Engineer: The target is the ABC transporter permease from Priestia megaterium, possibly just one domain of it: MRMNKIDRHKERMITIKKDGVYSLVATIGFLPNDTTVDYRARVEIRVNGTAVIAIDNDFFGGNTIFVNVVSVSTIYNLEKGDRVEVFAESNVDGTIVTTENVSHFEAARFPSPSE

The starting minibinder is: MEEEEEFDLEGSEEAFRRIRSLMGEKQKVKEELEKAQEEGDYEKVEEKQYQLKVIRRLITELMKNQPEYYRI

The two are predicted to dock like this:
């Protein structure tokens, strides 16, 4: 199985500059090569290549001619130097839509009272 | 002051609480969606998908108003 991602390491991964509590949202637009089949898409947020801190799977019916959007969100305590990445996977071949209105990774830092 | 973000602890704490609440609601709606899918209740599936879209937009609007908002 192969899935195109938003694939420049700089755009797909961030290195955390300040300790804090982060709200994280990853949104991935996916367009299957064959629009007549049912499929699934999975999006994950990972920290340091090893910890999956958010995951969601969505199922889509065939005959969709529009880009389908899979989104995952979480709140997580992150430390300076943490690397946060978005991974996407599907059971079918397709394209991740790279326009900034469709696929993006967003973060907001809140000062952490516990730190 | 008007050209630089002003740190507003009360506003930031309120936004954080609302985001946490919205993420909890998102999880609840997601579970309802999964149940509707298993039951084949596609009117409910469509309703829950729309609710998730609205919740996501609310979360991201609150995030965009924070002084330390980043988009990658």

Analyst: All structures and binding effects here are model predictions, so experiments might show something different.

Engineer: The first candidate is L9->Y, in the binder's first helix, where the leucine has no steady target contact. Would it bind less well than the starting design?

Analyst: No, it is predicted to bind about as well. The tyrosine reaches target P111, but that contact seems to add little. The start remains the working design.

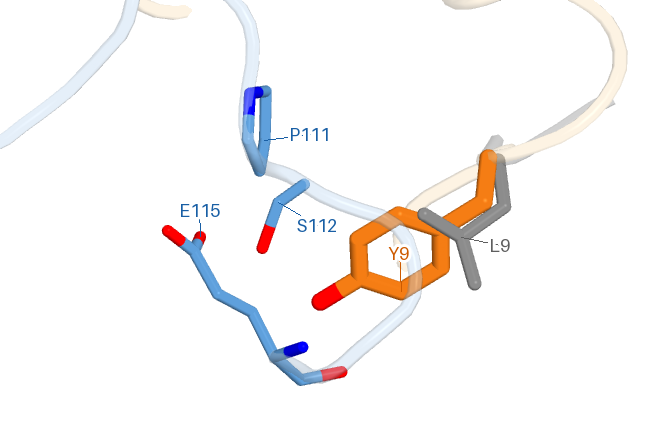
L9->Y near target P111, with the old side chain gray, the new one orange and target residues blue. These views use one predicted model apiece and draw its polar contacts as dashes; the description keeps to bonds found in a majority of the models.

Engineer: Take F7->M/M23->I/E68->W/Y70->N. F7 has no steady contact, and M23 rests on target S73, T74 and I75. E68 forms salt bridges with target K18 and R109, while binder E68 and Y70 make backbone hydrogen bonds to target R109 and A107, respectively. Would binding be any different?

Analyst: Yes, it is predicted to be far weaker, with no reliable placement on the target. Tryptophan cannot replace those salt bridges, though any of the mutations could contribute.

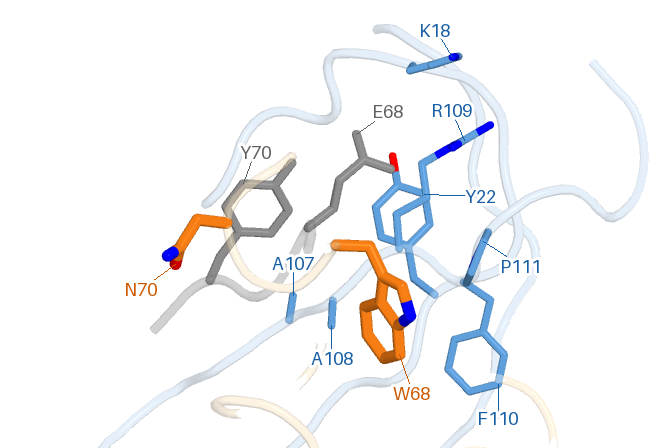
E68->W and Y70->N beside target K18, Y22, A107 and R109.

Engineer: In the first helix, K30 pairs with target D56 and D58 and hydrogen-bonds to the target's N57 backbone. In the second, M63 lies across target S23, V25 and E106 to A108. After K30->A/M63->I, does binding go down?

Analyst: Yes, predicted binding drops sharply, and the binder's position becomes uncertain. Alanine removes the charge, and branched isoleucine may fit poorly where flexible methionine lay. Either could be responsible.

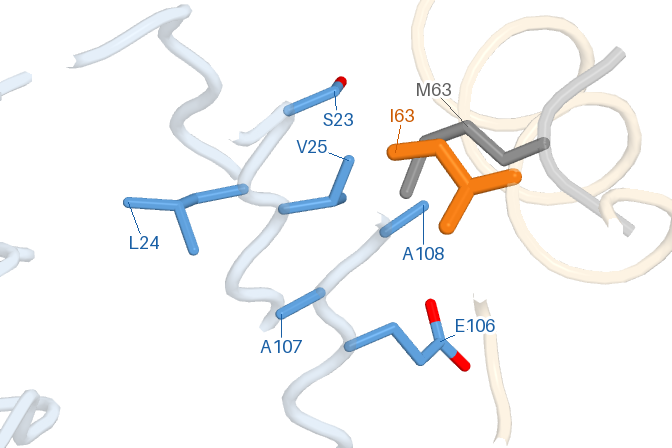
M63->I among target S23, V25, E106 and A108.

Engineer: How does Y70->Q look alone? The tyrosine, in the binder's short strand, leans on target A107 besides bonding to its backbone.

Analyst: Poor: predicted binding deteriorates, and the arrangement is unclear. Glutamine can make the same backbone bond, so the ring itself probably matters, perhaps by covering the target's surface and steadying the strand.

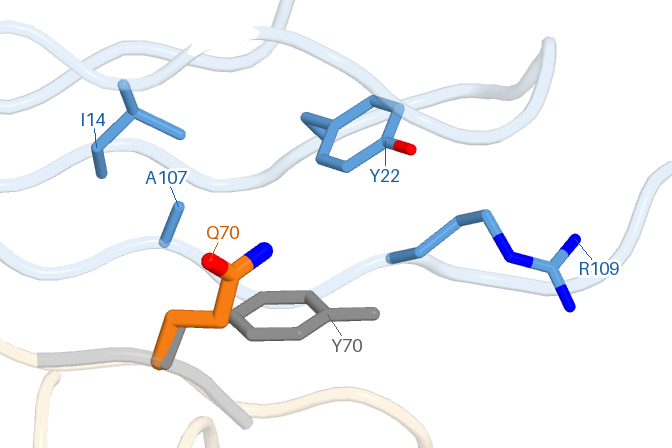
Y70->Q near target I14, Y22 and A107.

Engineer: T60, in the second helix, touches target V25 and E106, and the strand's Y69 touches and hydrogen-bonds to that same glutamate. Would T60->R/Y69->K bind less well than the working design?

Analyst: Yes, far less well in the prediction, with no dependable binding geometry. Positive charges near a glutamate sound attractive, but arginine may be too long for this spot, or the tyrosine may be missed.

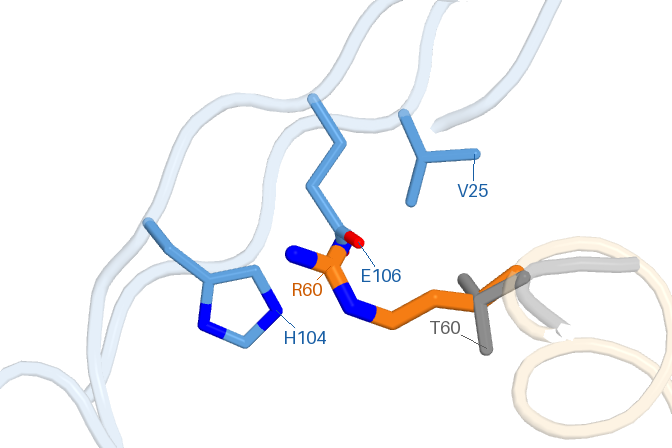
T60->R laid onto the earlier design's pose, near target V25, H104 and E106.

Engineer: M23 sits against target S73, T74 and I75. R71, in the strand, touches target H104 and E106 and hydrogen-bonds to the target's E100 backbone. Would M23->L/R71->D change binding?

Analyst: Yes, it is predicted to strengthen, and this becomes the working design. Leucine keeps methionine's partners and may fill the site with less flexibility. Yet the aspartate brings a like charge near target E106, and binder K26 loses its hydrogen bond to target S73. The contacts don't explain the gain, and neither mutation is isolated.

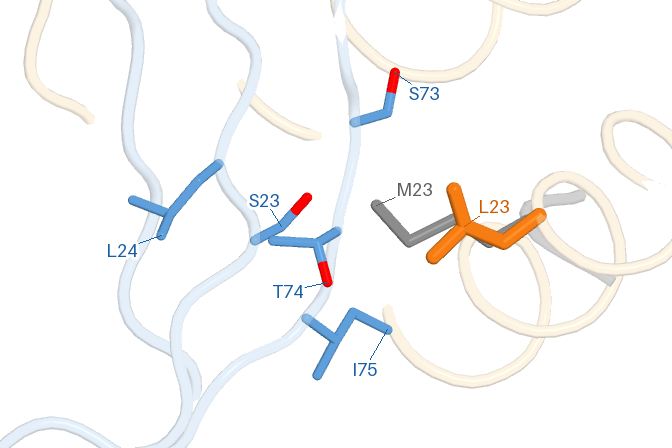
M23->L against target S73, T74 and I75.

Engineer: L23 now covers that patch, and Y70 still lies on target A107. After L23->A/Y70->A, does binding fall?

Analyst: Yes, steeply, according to the prediction. Binder A23 only grazes target I75, and A70 keeps the backbone bond but loses the packing. Binder T60 also loses its contacts, although R56 and D71 gain some. Lost side-chain bulk is the likely cause.

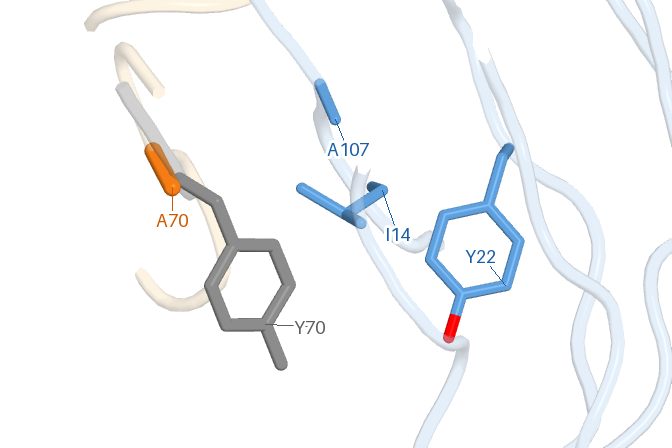
Y70->A near target I14, Y22 and A107.

Engineer: How does F16->L look? The phenylalanine, in the first helix, meets target V21, I75 and F110.

Analyst: Promising: predicted binding improves, so L16 joins the working design. It touches the same hydrophobic residues. Perhaps the smaller side chain fits among them more comfortably than a rigid ring.

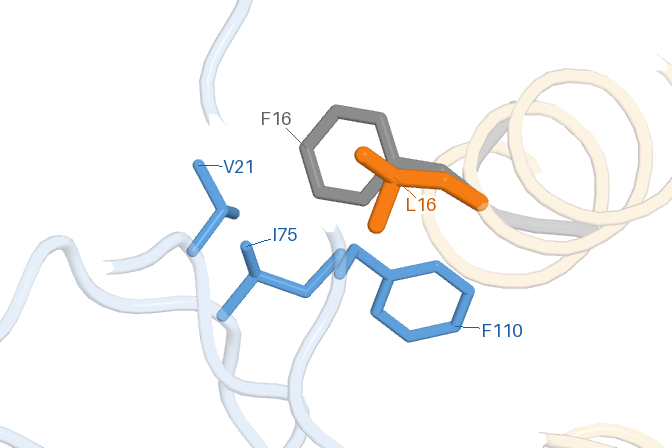
F16->L among target V21, I75 and F110.

Engineer: In the working design, L9 touches target P111, S12 brushes target F110, and R56 contacts target V25. The terminal I72 rests on target I14 and F105, with backbone bonds to target R12 and F105. Would L9->F/S12->K/R56->Y/I72->L bind less well?

Analyst: Yes, it is expected to bind much less well, and it finds no convincing position. Larger or reshaped side chains could crowd the interface, but I cannot single one out.

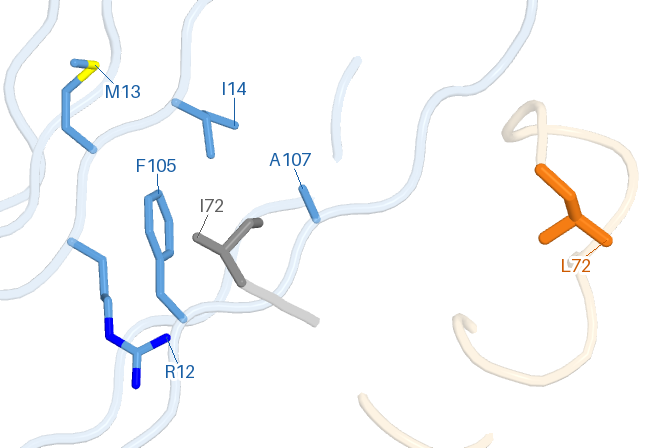
I72->L laid onto the earlier design's pose, near target R12, I14 and F105.

Engineer: Would I72->V alone, shortening the side chain that meets target I14 and F105, make any difference?

Analyst: Essentially none is predicted, so the working design stays. Valine keeps the backbone bond to target F105 and touches target R12 and I14, while binder D71 now contacts target E106. The smaller branched side chain appears sufficient.

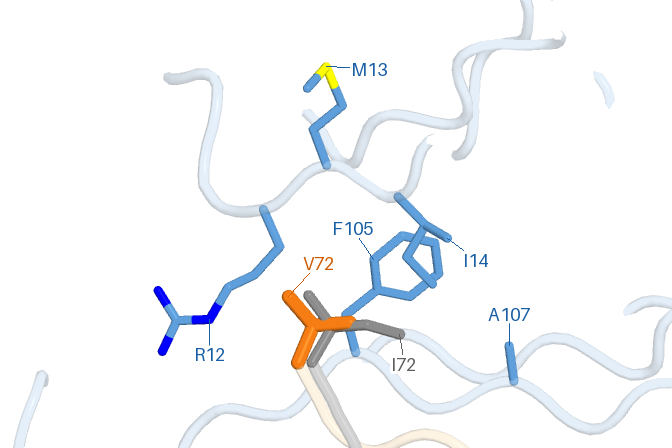
I72->V beside target R12, I14 and F105.

Engineer: I19, in the first helix, contacts target I75 and F110, and M63 spans target S23, V25 and E106 to A108. After I19->Y/M63->L, does binding go down?

Analyst: Yes, the predicted loss is large. Tyrosine leaves target F110, touching target S23, T74 and I75 and hydrogen-bonding to the T74 backbone. Leucine no longer reaches target E106. Binder K26 and T60 gain hydrogen bonds, but binder R56 and T60 lose target V25. New polar bonds apparently fail to repay the disturbed packing.

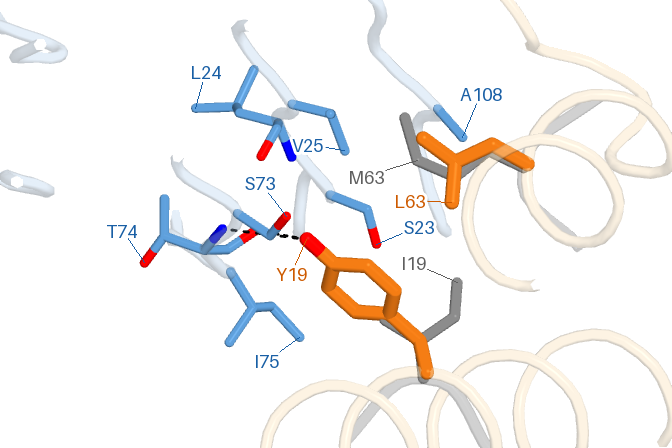
I19->Y and M63->L near target S23, V25, T74, I75 and A108.

Engineer: How does L9->V/M63->R look? L9 touches target P111, and M63 occupies that site around target V25 and A108.

Analyst: Very poor: predicted binding deteriorates greatly, leaving no trustworthy pose. Burying a charge among small, largely nonpolar residues is probably costly, though the valine may share the blame.

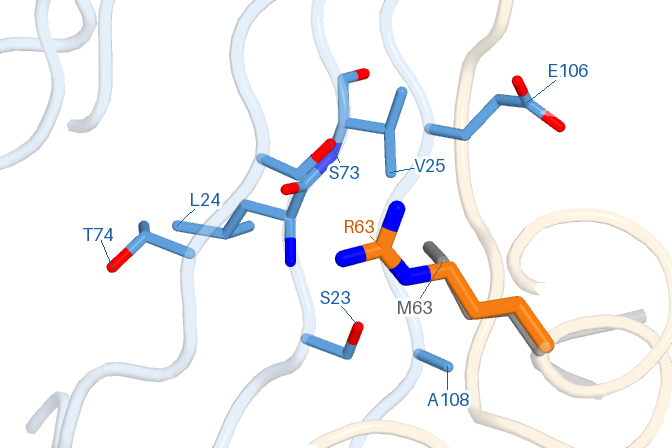
M63->R laid onto the earlier design's pose, near target S23, V25, E106 and A108.

Engineer: S12 skims target F110, R20 touches target I75, E61 has no steady contact, and I72 lies on target I14 and F105. Would S12->A/R20->Q/E61->D/I72->V bind less well than the working design?

Analyst: No, about as well by prediction, and it is not kept. Alanine brushes target F110 and P111, glutamine still meets target I75, and aspartate stays free. Valine retains target I14 and both backbone bonds, and binder D71 picks up target H104 and E106. The charge at binder position 20 seems dispensable.

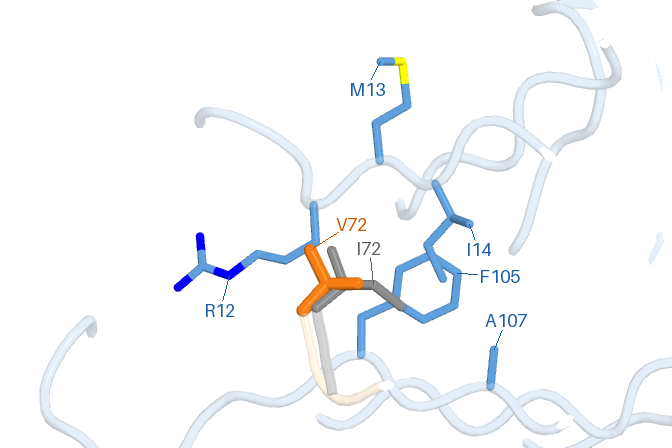
I72->V near target R12, I14 and F105.

Engineer: E14 in the first helix and Q49 in the second have no steady contacts. T60 touches target V25 and E106, and I72 meets target I14 and F105. Would E14->Y/Q49->R/T60->I/I72->V alter binding?

Analyst: Yes, it is predicted to be stronger, and all these mutations enter the working design. Arginine forms a salt bridge with target D58, hydrogen-bonds to the target's F59 backbone and lies against target F60. Isoleucine keeps threonine's partners and may suit target V25 better. Tyrosine makes no steady contact, and valine behaves as it did alone, when it was neutral. The arginine is a plausible source of the gain, but it is not isolated.

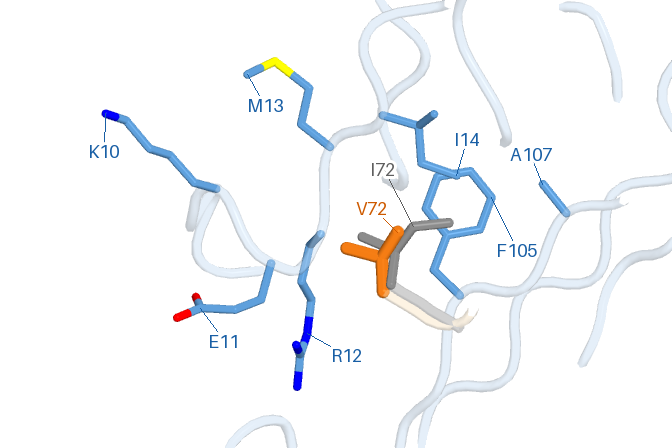
I72->V with target R12, M13, I14 and F105.

Engineer: L9 now has no steady contact, while E68, in the loop before the strand, pairs with target K18 and R109. After L9->F/E68->D, does binding drop?

Analyst: No, predicted binding stays level, so neither is adopted. Aspartate preserves both salt bridges and the backbone bond, suggesting that charge matters more than length. Phenylalanine reaches target P111, S112 and P113 without evident benefit.

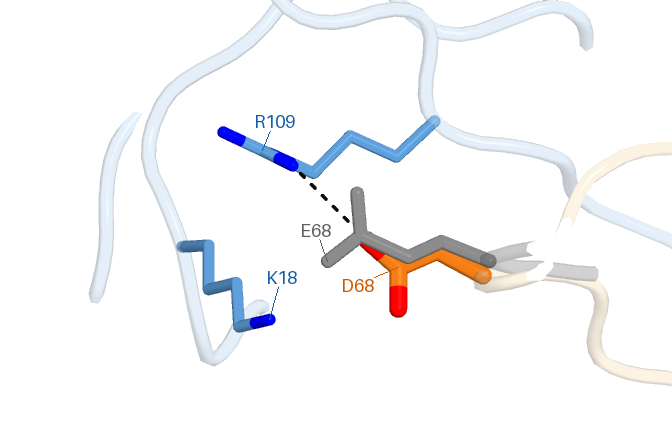
E68->D beside target K18 and R109.

Engineer: How does S12->D/E68->V look? S12 lightly touches target F110 and P111, and E68 holds those salt bridges.

Analyst: Very poor: computed binding is far weaker, and the placement is unreliable. Valine cannot pair with target K18 or R109, and aspartate puts a charge by nonpolar residues. Both could hurt.

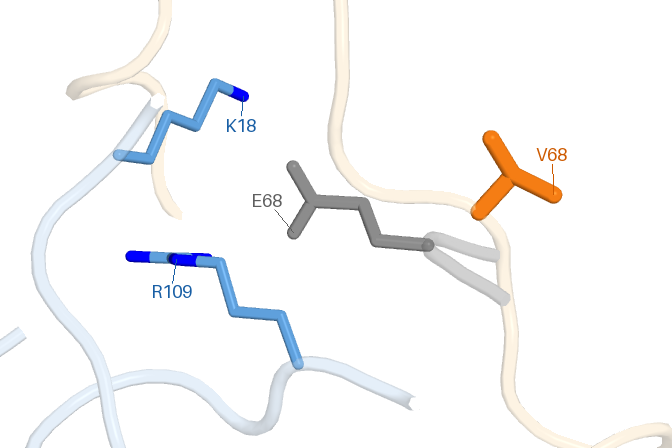
E68->V laid onto the earlier design's pose, beside target K18 and R109.

Engineer: R49 engages target D58, F59 and F60, and Y70 rests on target A107. Would R49->E/Y70->N bind less well?

Analyst: Yes, the prediction is far worse. Glutamate loses every steady contact, and target D58 may repel it. Asparagine keeps the backbone bond but not the packing. Since replacing Y70 hurt on its own earlier, I cannot assign the loss to position 49 alone.

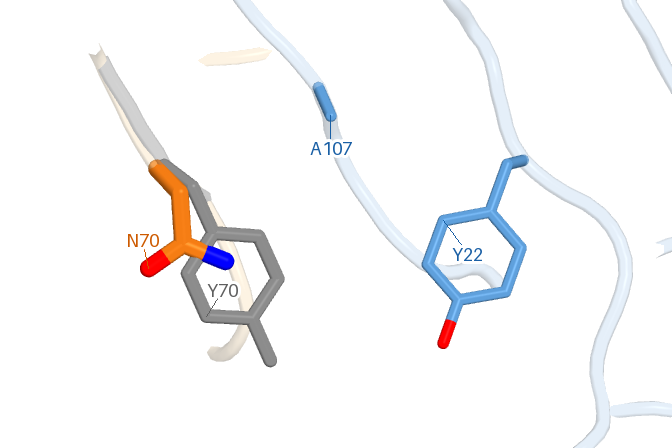
Y70->N near target Y22 and A107.

Engineer: E5 has no steady contact, S12 grazes target F110 and P111, K30 pairs with target D56 and D58, and E68 with target K18 and R109. Would E5->D/S12->D/K30->E/E68->R bind any differently?

Analyst: Yes, far more weakly in the prediction, with no settled pose. The reversals at 30 and 68 would turn attraction into repulsion, a likely explanation, though D12 may contribute.

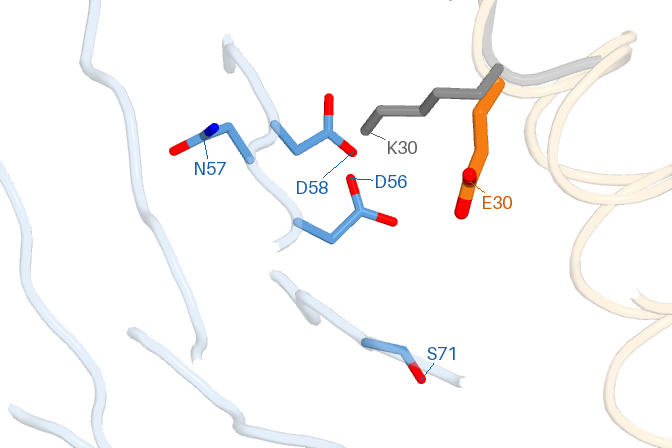
K30->E laid onto the earlier design's pose, near target D56, N57 and D58.

Engineer: S12 sits at the edge of target F110 and P111, and E61 has no steady partner. After S12->A/E61->D, does binding go down?

Analyst: No, it is predicted to hold level, and the working design stands. Alanine keeps the same faint contacts and aspartate makes none, so these conservative swaps probably disturb little.

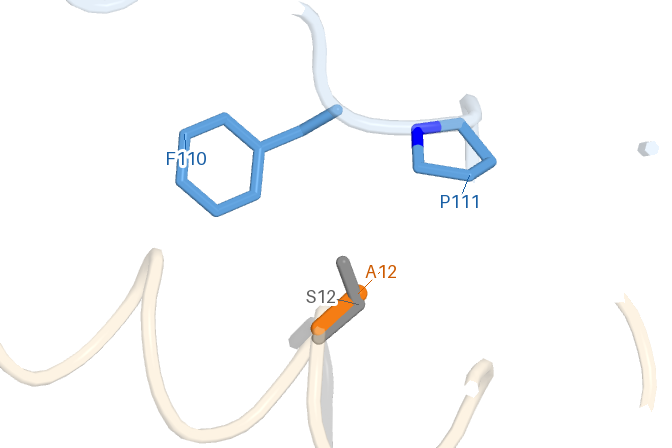
S12->A near target F110 and P111.

Engineer: Which design comes out best overall?

Analyst: The one carrying E14->Y/F16->L/M23->L/Q49->R/T60->I/R71->D/I72->V. It is predicted to bind far better than the start, with a confidently modelled interface. Its sequence is: MEEEEEFDLEGSEYALRRIRSLLGEKQKVKEELEKAQEEGDYEKVEEKRYQLKVIRRLIIELMKNQPEYYDV

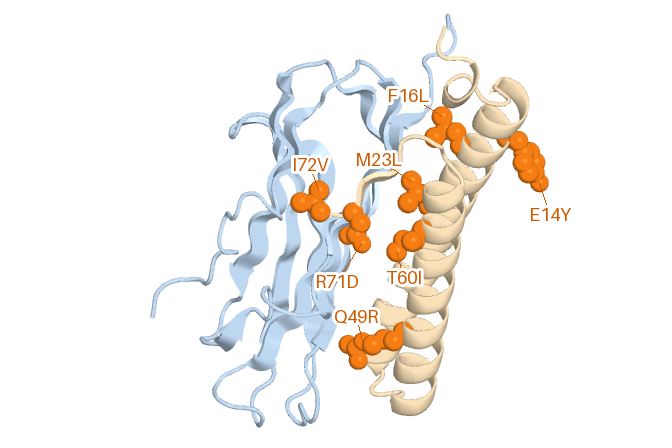
The whole final complex, with the target pale blue, the binder pale orange and side chains that differ from the start as orange spheres.

Engineer: What does this target want from a binder?

Analyst: The predictions favor medium-sized hydrophobic side chains on the helices. Binder L16, I19 and L23 cover the surface formed by target V21, S73 to I75 and F110, while binder I60 and M63 cover target V25 and its neighbors. The binder's tail pairs its backbone with target F105, A107 and R109, with tyrosine preferred at 70 and isoleucine or valine serving at 72.

They also favor matched charges: binder K30 and R49 toward the acidic patch of target D56 and D58, and glutamate or aspartate at binder 68 toward target K18 and R109. Extra contacts from binder position 9 bring no evident gain.

Avoid removing or reversing those charges, putting a charge at 12, stripping the ring from 70, shrinking 23 to alanine, or replacing M63. Only the Y70 warning rests on a lone mutation; the rest are inferred from combinations.